An arginine on a helix of the target, a recombinase zinc beta ribbon domain-containing protein, sits among the heavy-chain loops of an antibody Fv. Around it lies a mostly helical site of mixed charged and hydrophobic side chains.

Target sequence: MNRNYMELKLKKLTSHLARLVYGGNYIRGNAVTMKRVCGNPRCRCATQDKKHISLYLCRKQQGKTTMTYVPARLEEDIQKKIANYHRIKDMLEKVSELNYKDLKLSKDTKENV

Starting Fv: VH: EVQLVQSGAEVKKPGSSVKVSCKASGGTFSIDAFSWVRQAPGQGLEWMGGIDPYFGTTNYAQKFQGRVTITADESTSTAYMELSSLRSEDTAVYYCARKDYSYGAFDIWGQGTLVTVSS VL: NFMLTQPHSVSESPGKTVTISCTRSSGDNDDFLVYWYQQRPGSAPTTVIYRFNNRASGVPDRFSGSIDSSSNSASLTISGLKTEDEADYYCQSNDLIDDIAVFGGGTKLTVL

A model of the two together, with the target as the first chain:
Amino acid sequence: MNRNYMELKLKKLTSHLARLVYGGNYIRGNAVTMKRVCGNPRCRCATQDKKHISLYLCRKQQGKTTMTYVPARLEEDIQKKIANYHRIKDMLEKVSELNYKDLKLSKDTKENV
Amino acid sequence: EVQLVQSGAEVKKPGSSVKVSCKASGGTFSIDAFSWVRQAPGQGLEWMGGIDPYFGTTNYAQKFQGRVTITADESTSTAYMELSSLRSEDTAVYYCARKDYSYGAFDIWGQGTLVTVSS
Amino acid sequence: NFMLTQPHSVSESPGKTVTISCTRSSGDNDDFLVYWYQQRPGSAPTTVIYRFNNRASGVPDRFSGSIDSSSNSASLTISGLKTEDEADYYCQSNDLIDDIAVFGGGTKLTVL
């Protein structure tokens, strides 16, 4: 691994990271699916023993876990936001690792600078 | 429910190419990354490469660099893997698999596509 | 790039405990994020363990994962073995920088 390869990788990562951040389309959390019976006694889930599959946004905040119901019309949007947050986290970690490797390389060559 | 459905089995001659499709249902295609993993008869799992449909970026295992092309079509929620210059050792079951970004695991797998390369 | 090495096969009696190892060929003593998959004959793999010690949904608590950073290795442990546990098991990890996935060679578990 040389500095030219790391520099190109860093440019690509930071470009993608900027697009995600400026897009603002992210939310911290995890998607959790649950099978539930709604409270309507005439609904198929209650009358025909067929449970609804419902999406929840699970978040951990100050040690507390919360579960927020996600209506079906919002599921795709929320799942995209969740995935984008994790993409941002992964890319930040990669940028950090590339800069760490550059630091190690600079230490190895610092005797010559 | 999320499913990955792959194209059917294929028989190919050495030197030709194969293109395997993987259609996602359940609205997951643009959310997660997808990979192709093959398994030769009696052998282990071998990762070939993957794609993030959000950015259209691909990564390939060094062994397949130059022979494999992975693409995605968001309008049809379908990923493709094309392997060229086929040899008899490319005979394998080819799986597509979804990588869930929240957990980082390959949590949904297609049924597999048998590709047989014979003269 | 690195390789993941697993024993080719392991066997043990029902009710006993088995441990399957996964050794990374090289690393910087950084976190070894390992995933474990089970594959039964004729089926696609299914996730057992993610991020070295977390069970996937529906996986019995007799399955557990661990890592040993000093030996650059991970382990899948199955206690209270059942005949239904007979399968091939694969470890998998990622190269963070290059975004590539690496599978171990697989371990055939036989329950005698």
């Amino acid at each position: 691994m040389n500095r030219n390869y790391m520099e190109l990788k860093l440019k690509k990562l930071t470009s993608h990271l900027a697009r995600l951040v400026y897009g603002g389309n992210y939310i911290r959390g995890n998607a959790v699916t649950m099978k539930r019976v709604c409270g309507n006694p005439r609904c198929r889930c209650a009358t025909q023993d067929k449970k609804h599959i419902s999406l929840y946004l699970c978040r951990k905040q100050q040690g507390k876990t919360t579960m927020t119901y996600v209506p079906a019309r919002l599921e795709e949007d929320i799942q995209k936001k969740i995935a984008n947050y994790h993409r941002i986290k992964d890319m930040l970690e990669k940028v950090s690792e590339l800069n760490y490797k550059d630091l190690k390389l600079s230490k190895d060559t610092k005797e010559n600078v | 429910e999320v499913q990955l459905v792959q194209s059917g089995a294929e028989v190919k001659k050495p030197g030709s190419s194969v293109k395997v499709s993987c259609k996602a249902s359940g609205g997951t295609f643009s959310i997660d990354a997808f990979s192709w993993v093959r398994q030769a008869p009696g052998q282990g799992l071998e990762w070939m490469g993957g794609i993030d449909p959000y950015f259209g970026t691909t990564n390939y295992a060094q062994k397949f660099q130059g022979r494999v092309t992975i693409t995605a079509d968001e309008s049809t929620s379908t990923a493709y893997m094309e392997l060229s210059s086929l040899r008899s050792e490319d005979t394998a079951v080819y799986y597509c698999a979804r990588k869930d970004y929240s957990y980082g695991a390959f949590d949904i797998w297609g049924q597999g596509t048998l590709v047989t390369v014979s003269s | 790039n690195f390789m993941l090495t697993q024993p080719h096969s392991v066997s043990e009696s029902p009710g006993k405990t088995v441990t399957i190892s996964c050794t990374r060929s090289s690393g910087d003593n950084d976190d070894f994020l390992v995933y474990w998959y089970q594959q039964r004959p004729g089926s696609a793999p299914t996730t057992v363990i993610y991020r070295f010690n977390n069970r996937a949904s529906g996986v019995p608590d007799r399955f557990s994962g661990s890592i040993d950073s000093s030996s650059n290795s991970a382990s899948l442990t199955i206690s209270g073995l059942k005949t239904e546990d007979e399968a091939d098991y694969y470890c998998q990890s990622n190269d963070l920088i290059d975004d590539i996935a690496v599978f171990g060679g697989g371990t055939k578990l036989t329950v005698l």

All structures and outcomes here are a model's predictions, plausible but untested by experiment. Numbering is sequential along each chain, and binder residues are marked VH or VL, while unmarked residues belong to the target. The arginine is Arg87. Each candidate is compared with the parent sequence, meaning the best design up to that point.

## Candidate 1: VL D98Y

VL Asp98, in CDR-L3, hydrogen-bonds to Tyr5. Taken on its own, VL D98Y is predicted to strongly disfavor binding. The model cannot place this candidate reliably, but a bulky ring may be unable to reproduce the carboxylate's hydrogen bond. The parent sequence stays.

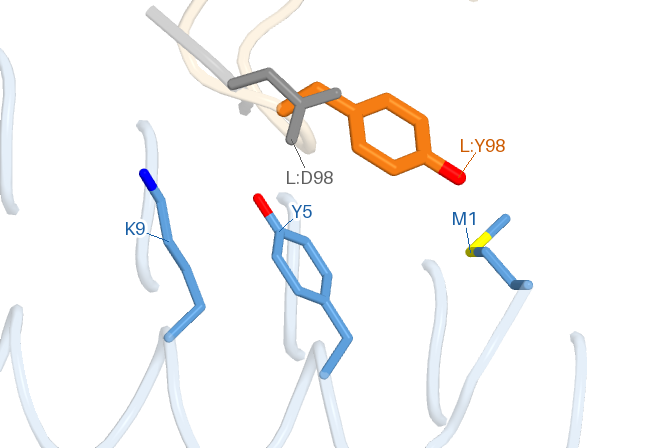
VL D98Y near Met1, Tyr5 and Lys9, with the old side chain gray, the new one orange and target residues blue. Here and below, any dashes link polar atoms that lie close in one sampled model; only those that persist from model to model count as bonds in the text.

## Candidate 2: VH F55D

VH Phe55, in CDR-H2, rests against His16, Arg19, Leu20 and Met91. The predicted call on VH F55D is greatly reduced binding. No dependable geometry emerges. A short, charged side chain probably suits this largely nonpolar patch poorly, since burying a carboxylate means stripping away its water. VH Phe55 is kept.

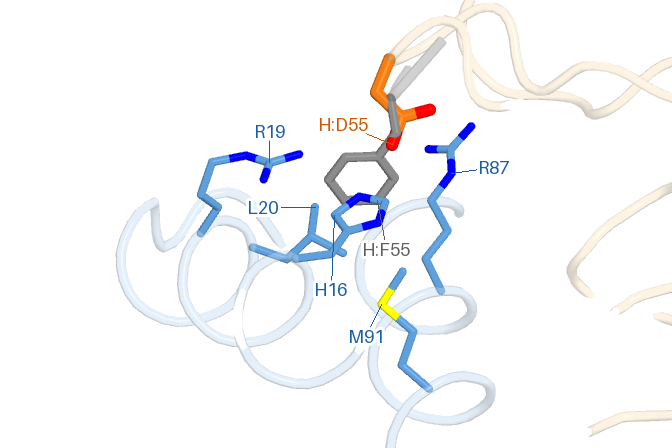
VH F55D beside His16, Arg19, Leu20, Arg87 and Met91.

## Candidate 3: VH I31L, VH F55Q, VL D99Y

VH Ile31, in CDR-H1, lies against Gln79, Lys80 and Ala83 and makes a backbone hydrogen bond to Arg87. VH Phe55 covers the Leu20 patch, and VL Asp99 forms a salt bridge with Lys94. Together, the substitutions leave the modelled hold far looser than that of the parent sequence, and none is kept. The binding mode is uncertain. Losing the ring or the salt bridge could contribute, but the effects cannot be separated.

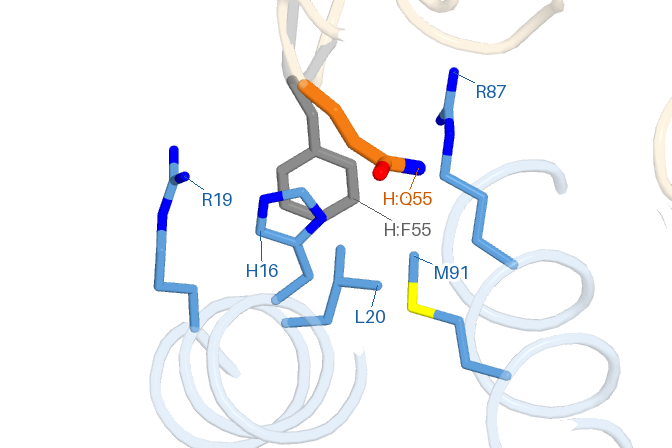
VH F55Q, laid onto the parent's pose, near His16, Arg19, Leu20 and Met91.

## Candidate 4: VH P53V, Y54S, Y101F

In CDR-H2, VH Pro53 has no lasting target contact, while VH Tyr54 leans on Leu20 and Arg87. VH Tyr101, in CDR-H3, also meets Arg87. Taken as a set, these substitutions are predicted to strongly disfavor binding, and they are dropped. Without a trustworthy structure, altered loop shape and lost packing around Arg87 are only possible explanations.

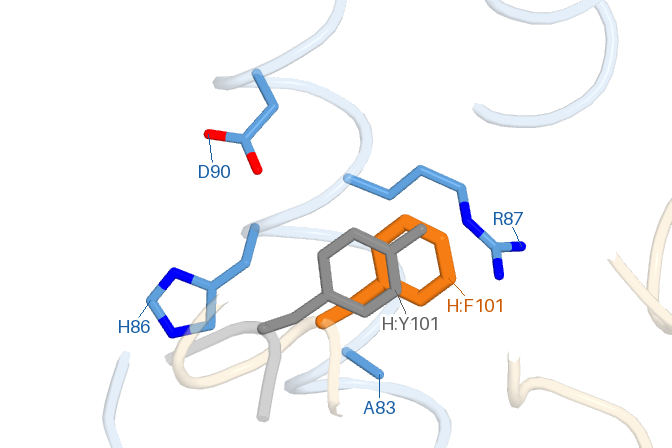
VH Y101F near Ala83, His86, Arg87 and Asp90.

## Candidate 5: VH Y54F

This substitution removes only the hydroxyl from VH Tyr54, which touches Leu20 and Arg87. The prediction is a large reduction in binding. The candidate has no well-defined placement. The polar tip may matter, although the tyrosine's contacts include no target hydrogen bond to explain the loss. The tyrosine stays.

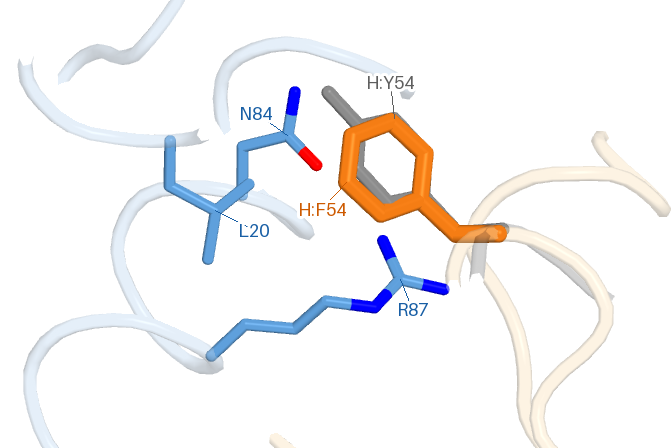
VH Y54F, laid onto the parent's pose, near Leu20, Asn84 and Arg87.

## Candidate 6: VH T28I

VH Thr28, in CDR-H1, makes no consistent contact with the target. VH T28I leaves the predicted hold tighter than that of the parent sequence. The isoleucine settles against Glu76 and Gln79, probably using the methylene groups of these polar side chains to extend the interface. VH T28I is carried forward.

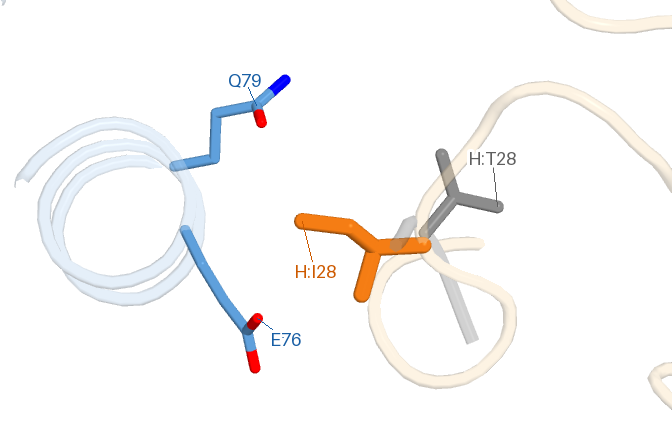
VH T28I beside Glu76 and Gln79.

## Candidate 7: VH T57S, VH Y101F, VL D98E

In the current parent sequence, VH Thr57 of CDR-H2 grazes His16, VH Tyr101 only brushes Ala83 and His86, and VL Asp98 hydrogen-bonds to Tyr5. Taken together, the substitutions appear in the model to favor binding, and all are carried forward.

VH Ser57 skims Lys12 and His16, VH Phe101 lies against Arg87, and VL Glu98 adds packing with Tyr5 while keeping the hydrogen bond. VH Ile31 loses its backbone bond to Arg87. Closer packing at Arg87 or Tyr5 may explain the gain, but no single substitution can take the credit.

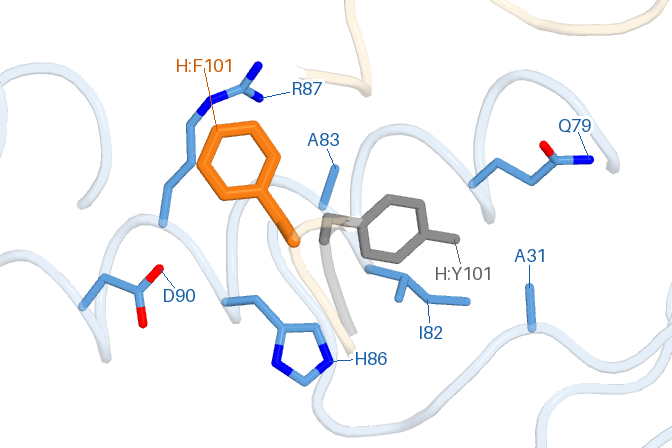
VH Y101F among target residues including Ala83, His86, Arg87 and Asp90.

## Candidate 8: VH F101V

VH Phe101 presses against Arg87. The predicted call on VH F101V is reduced binding. Valine contacts Ala83 instead, and VH Ile31 regains its backbone bond to Arg87. The small branched side chain probably cannot replace a broad ring alongside the arginine, so phenylalanine remains.

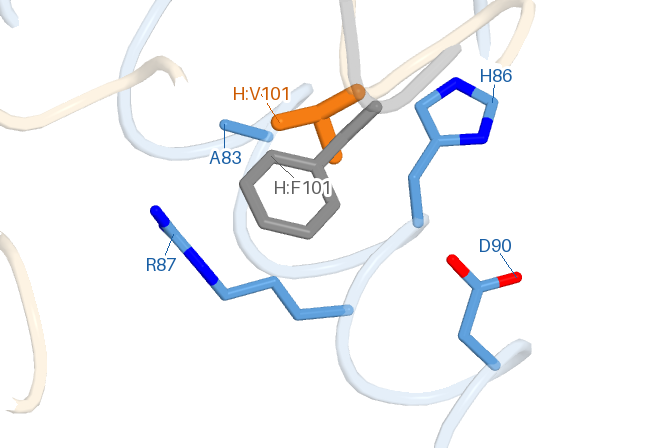
VH F101V near Ala83, His86, Arg87 and Asp90.

## Candidate 9: VH I28M

VH Ile28 sits against Glu76 and Gln79. VH I28M leaves the computed hold looser than that of the parent sequence. Methionine retains only Gln79, while VH Ile31 loses Ala83 and recovers its backbone bond to Arg87. A compact, branched hydrophobe may fit this edge better than a flexible one. Isoleucine is retained.

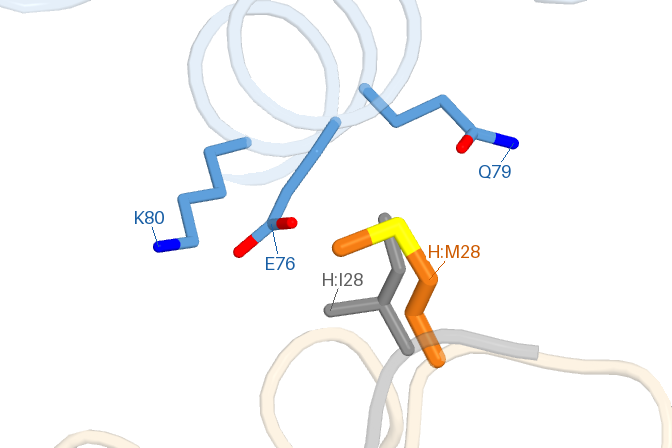
VH I28M beside Glu76, Gln79 and Lys80.

## Candidate 10: VH F55V

VH Phe55 spans His16, Arg19, Leu20 and Met91. Taken on its own, VH F55V is expected to disfavor binding, and it is not kept.

Valine still reaches Leu20 and Met91 and makes a backbone hydrogen bond to Arg19, but gives up the packing with His16 and Arg19. Elsewhere, VH Tyr54 gains Asn84, VH Ile28 loses Gln79, the Ala83 contact passes from VH Ile31 to VH Phe101, and a backbone bond to Arg87 moves from VH Ser30 to VH Ile31. Incomplete coverage of the patch may be shifting the loops.

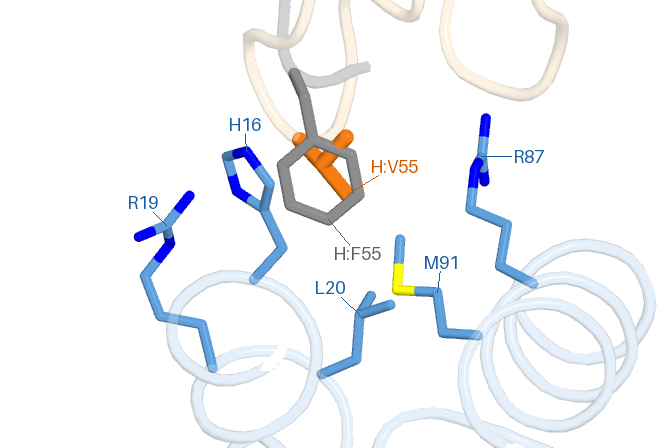
VH F55V beside His16, Arg19, Leu20 and Met91.

## Candidate 11: VL I97D

VL Ile97, in CDR-L3, nestles among Met1, Glu97, Leu98 and Lys101, with a backbone hydrogen bond to Lys9. The prediction for VL I97D is much weaker binding. The model settles on no reliable arrangement. Aspartate would remove hydrophobic surface and bring a negative charge near Glu97, both plausible costs. The parent sequence stands.

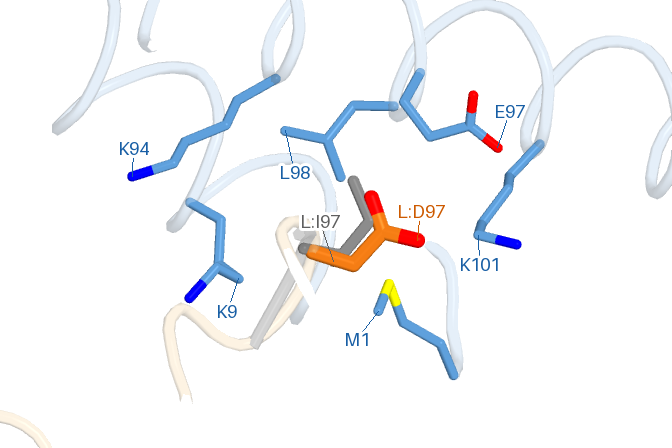
VL I97D, laid onto the parent's pose, near Met1, Lys9, Glu97, Leu98 and Lys101.

## Candidate 12: VH D32Y

VH Asp32, in CDR-H1, has only glancing contact with Arg87. VH D32Y leaves the predicted hold tighter than that of the parent sequence. Tyrosine also hardly reaches Arg87, so direct contacts do not explain the result, though an effect on loop shape is possible. VH D32Y is carried forward.

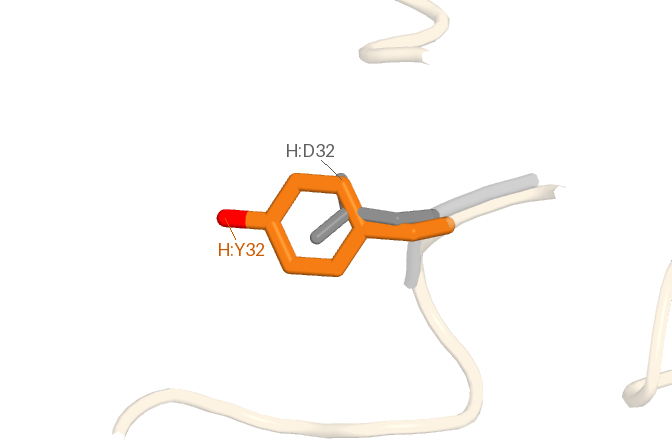
VH D32Y, with no target residue close enough to be drawn.

## Candidate 13: VH F101N

VH Phe101 still rests on Arg87. Taken on its own, VH F101N appears in the model to disfavor binding. Asparagine makes only faint contact with Ala83, His86 and Arg87. As with valine, the likely cost is the missing ring surface, and phenylalanine stays.

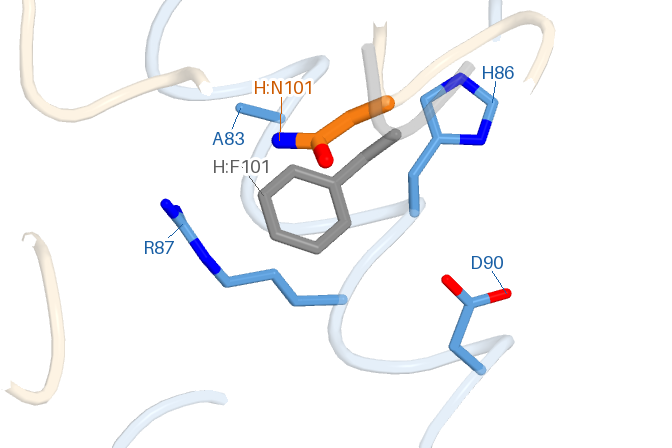
VH F101N near Ala83, His86, Arg87 and Asp90.

## Candidate 14: VH D52Y

VH Asp52, in CDR-H2, forms a salt bridge with Arg87. The predicted call on VH D52Y is sharply reduced binding. Tyrosine both hydrogen-bonds to the arginine and lies against it, yet these neutral contacts seem a poor exchange for a compact charge pair. Aspartate is kept.

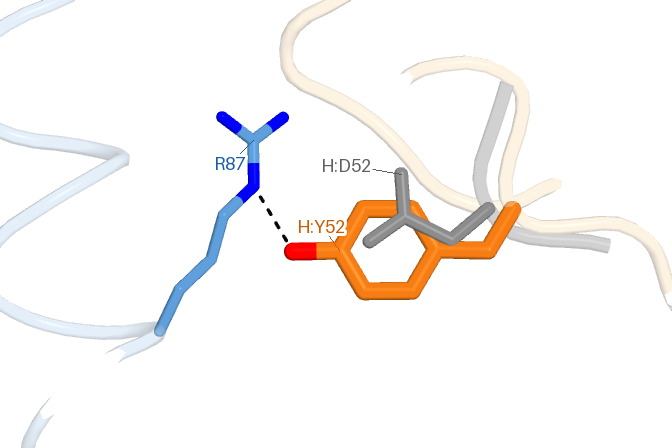
VH D52Y beside Arg87.

## Candidate 15: VH F55Y

This substitution adds a hydroxyl to VH Phe55, which contacts His16, Arg19, Leu20 and Met91. It leaves the modelled hold looser than that of the parent sequence. Tyrosine preserves those contacts and hydrogen-bonds to the His16 backbone, while VL Ile97 gains packing with Lys9. The contacts therefore do not account for the loss. Perhaps desolvating the hydroxyl costs more than its bond returns. Phenylalanine remains.

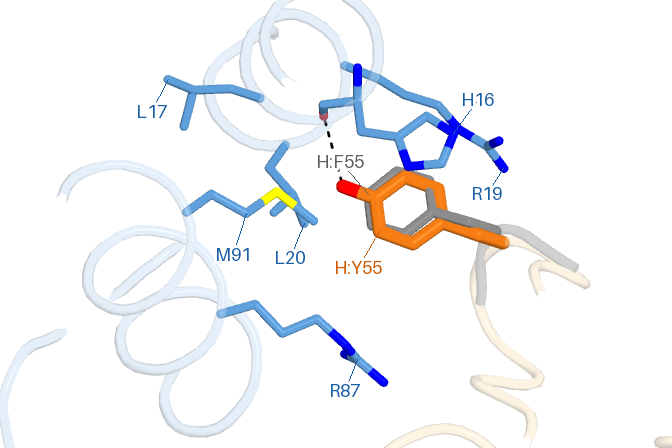
VH F55Y beside His16, Leu17, Arg19, Leu20 and Met91.

## Candidate 16: VH Y54K

VH Tyr54 lies against Leu20 and Arg87. Taken on its own, VH Y54K is predicted to be roughly binding-neutral. Lysine keeps both contacts, presumably through its aliphatic stem. Like tyrosine, and unlike phenylalanine or serine, it combines a long nonpolar body with a polar tip, which may be why it is tolerated. The parent sequence is unchanged.

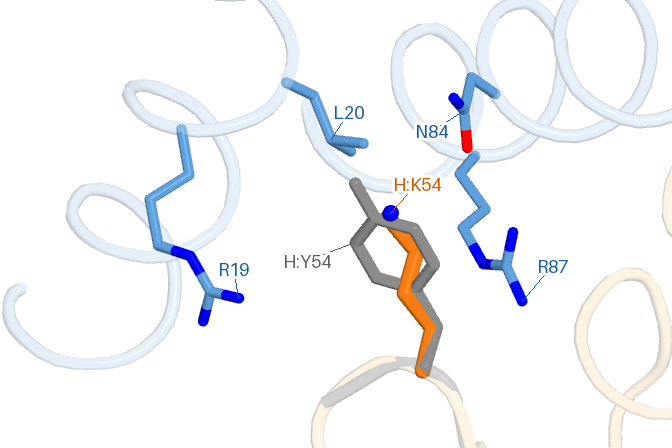
VH Y54K near Arg19, Leu20, Asn84 and Arg87.

## What this target wants

The best design overall is candidate 12, carrying VH T28I, D32Y, T57S and Y101F with VL D98E. It ranks far above the start, and its interface is predicted with moderate confidence.

Final Fv: VH: EVQLVQSGAEVKKPGSSVKVSCKASGGIFSIYAFSWVRQAPGQGLEWMGGIDPYFGSTNYAQKFQGRVTITADESTSTAYMELSSLRSEDTAVYYCARKDFSYGAFDIWGQGTLVTVSS VL: NFMLTQPHSVSESPGKTVTISCTRSSGDNDDFLVYWYQQRPGSAPTTVIYRFNNRASGVPDRFSGSIDSSSNSASLTISGLKTEDEADYYCQSNDLIEDIAVFGGGTKLTVL

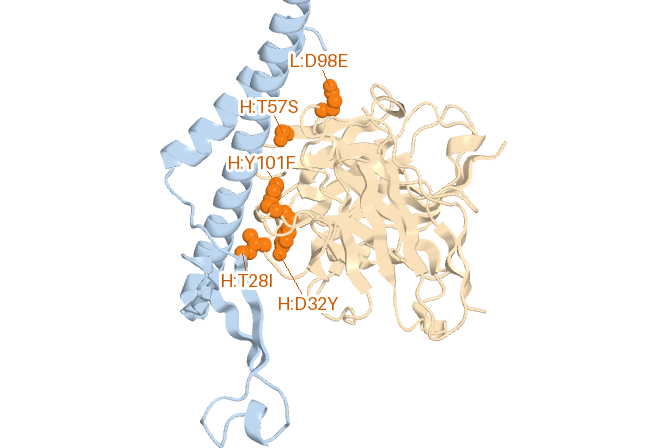
The whole final complex, with the target pale blue, the binder pale orange and side chains that differ from the start as orange spheres.

The predictions favor surrounding Arg87 with complementary charge and broad side chains: aspartate at VH 52 for the salt bridge, phenylalanine at VH 101, and tyrosine or lysine at VH 54. The neighboring Leu20 and Met91 patch prefers phenylalanine at VH 55 over every alternative tried. Isoleucines at VH 28 and 31 cover the helix from Glu76 to Ala83, and VH Ser102 hydrogen-bonds to His86. Tyrosine is favored over aspartate at VH 32 for reasons that remain unclear.

On the light-chain side, the modelled interface uses hydrophobic VL Leu96 and VL Ile97, a carboxylate at VL 98 facing Tyr5, and salt bridges from VL Asp99 to Lys94 and VL Asp28 to Lys104. VL Asp30 lies near the like-charged Glu97, a possible but untested liability.

The predictions argue against aspartate at the hydrophobic positions VH 55 and VL 97, tyrosine in place of the acids at VH 52 and VL 98, small side chains at VH 101, and phenylalanine at VH 54. They favor matching each side chain's charge and shape to its patch over simply adding a hydrogen bond.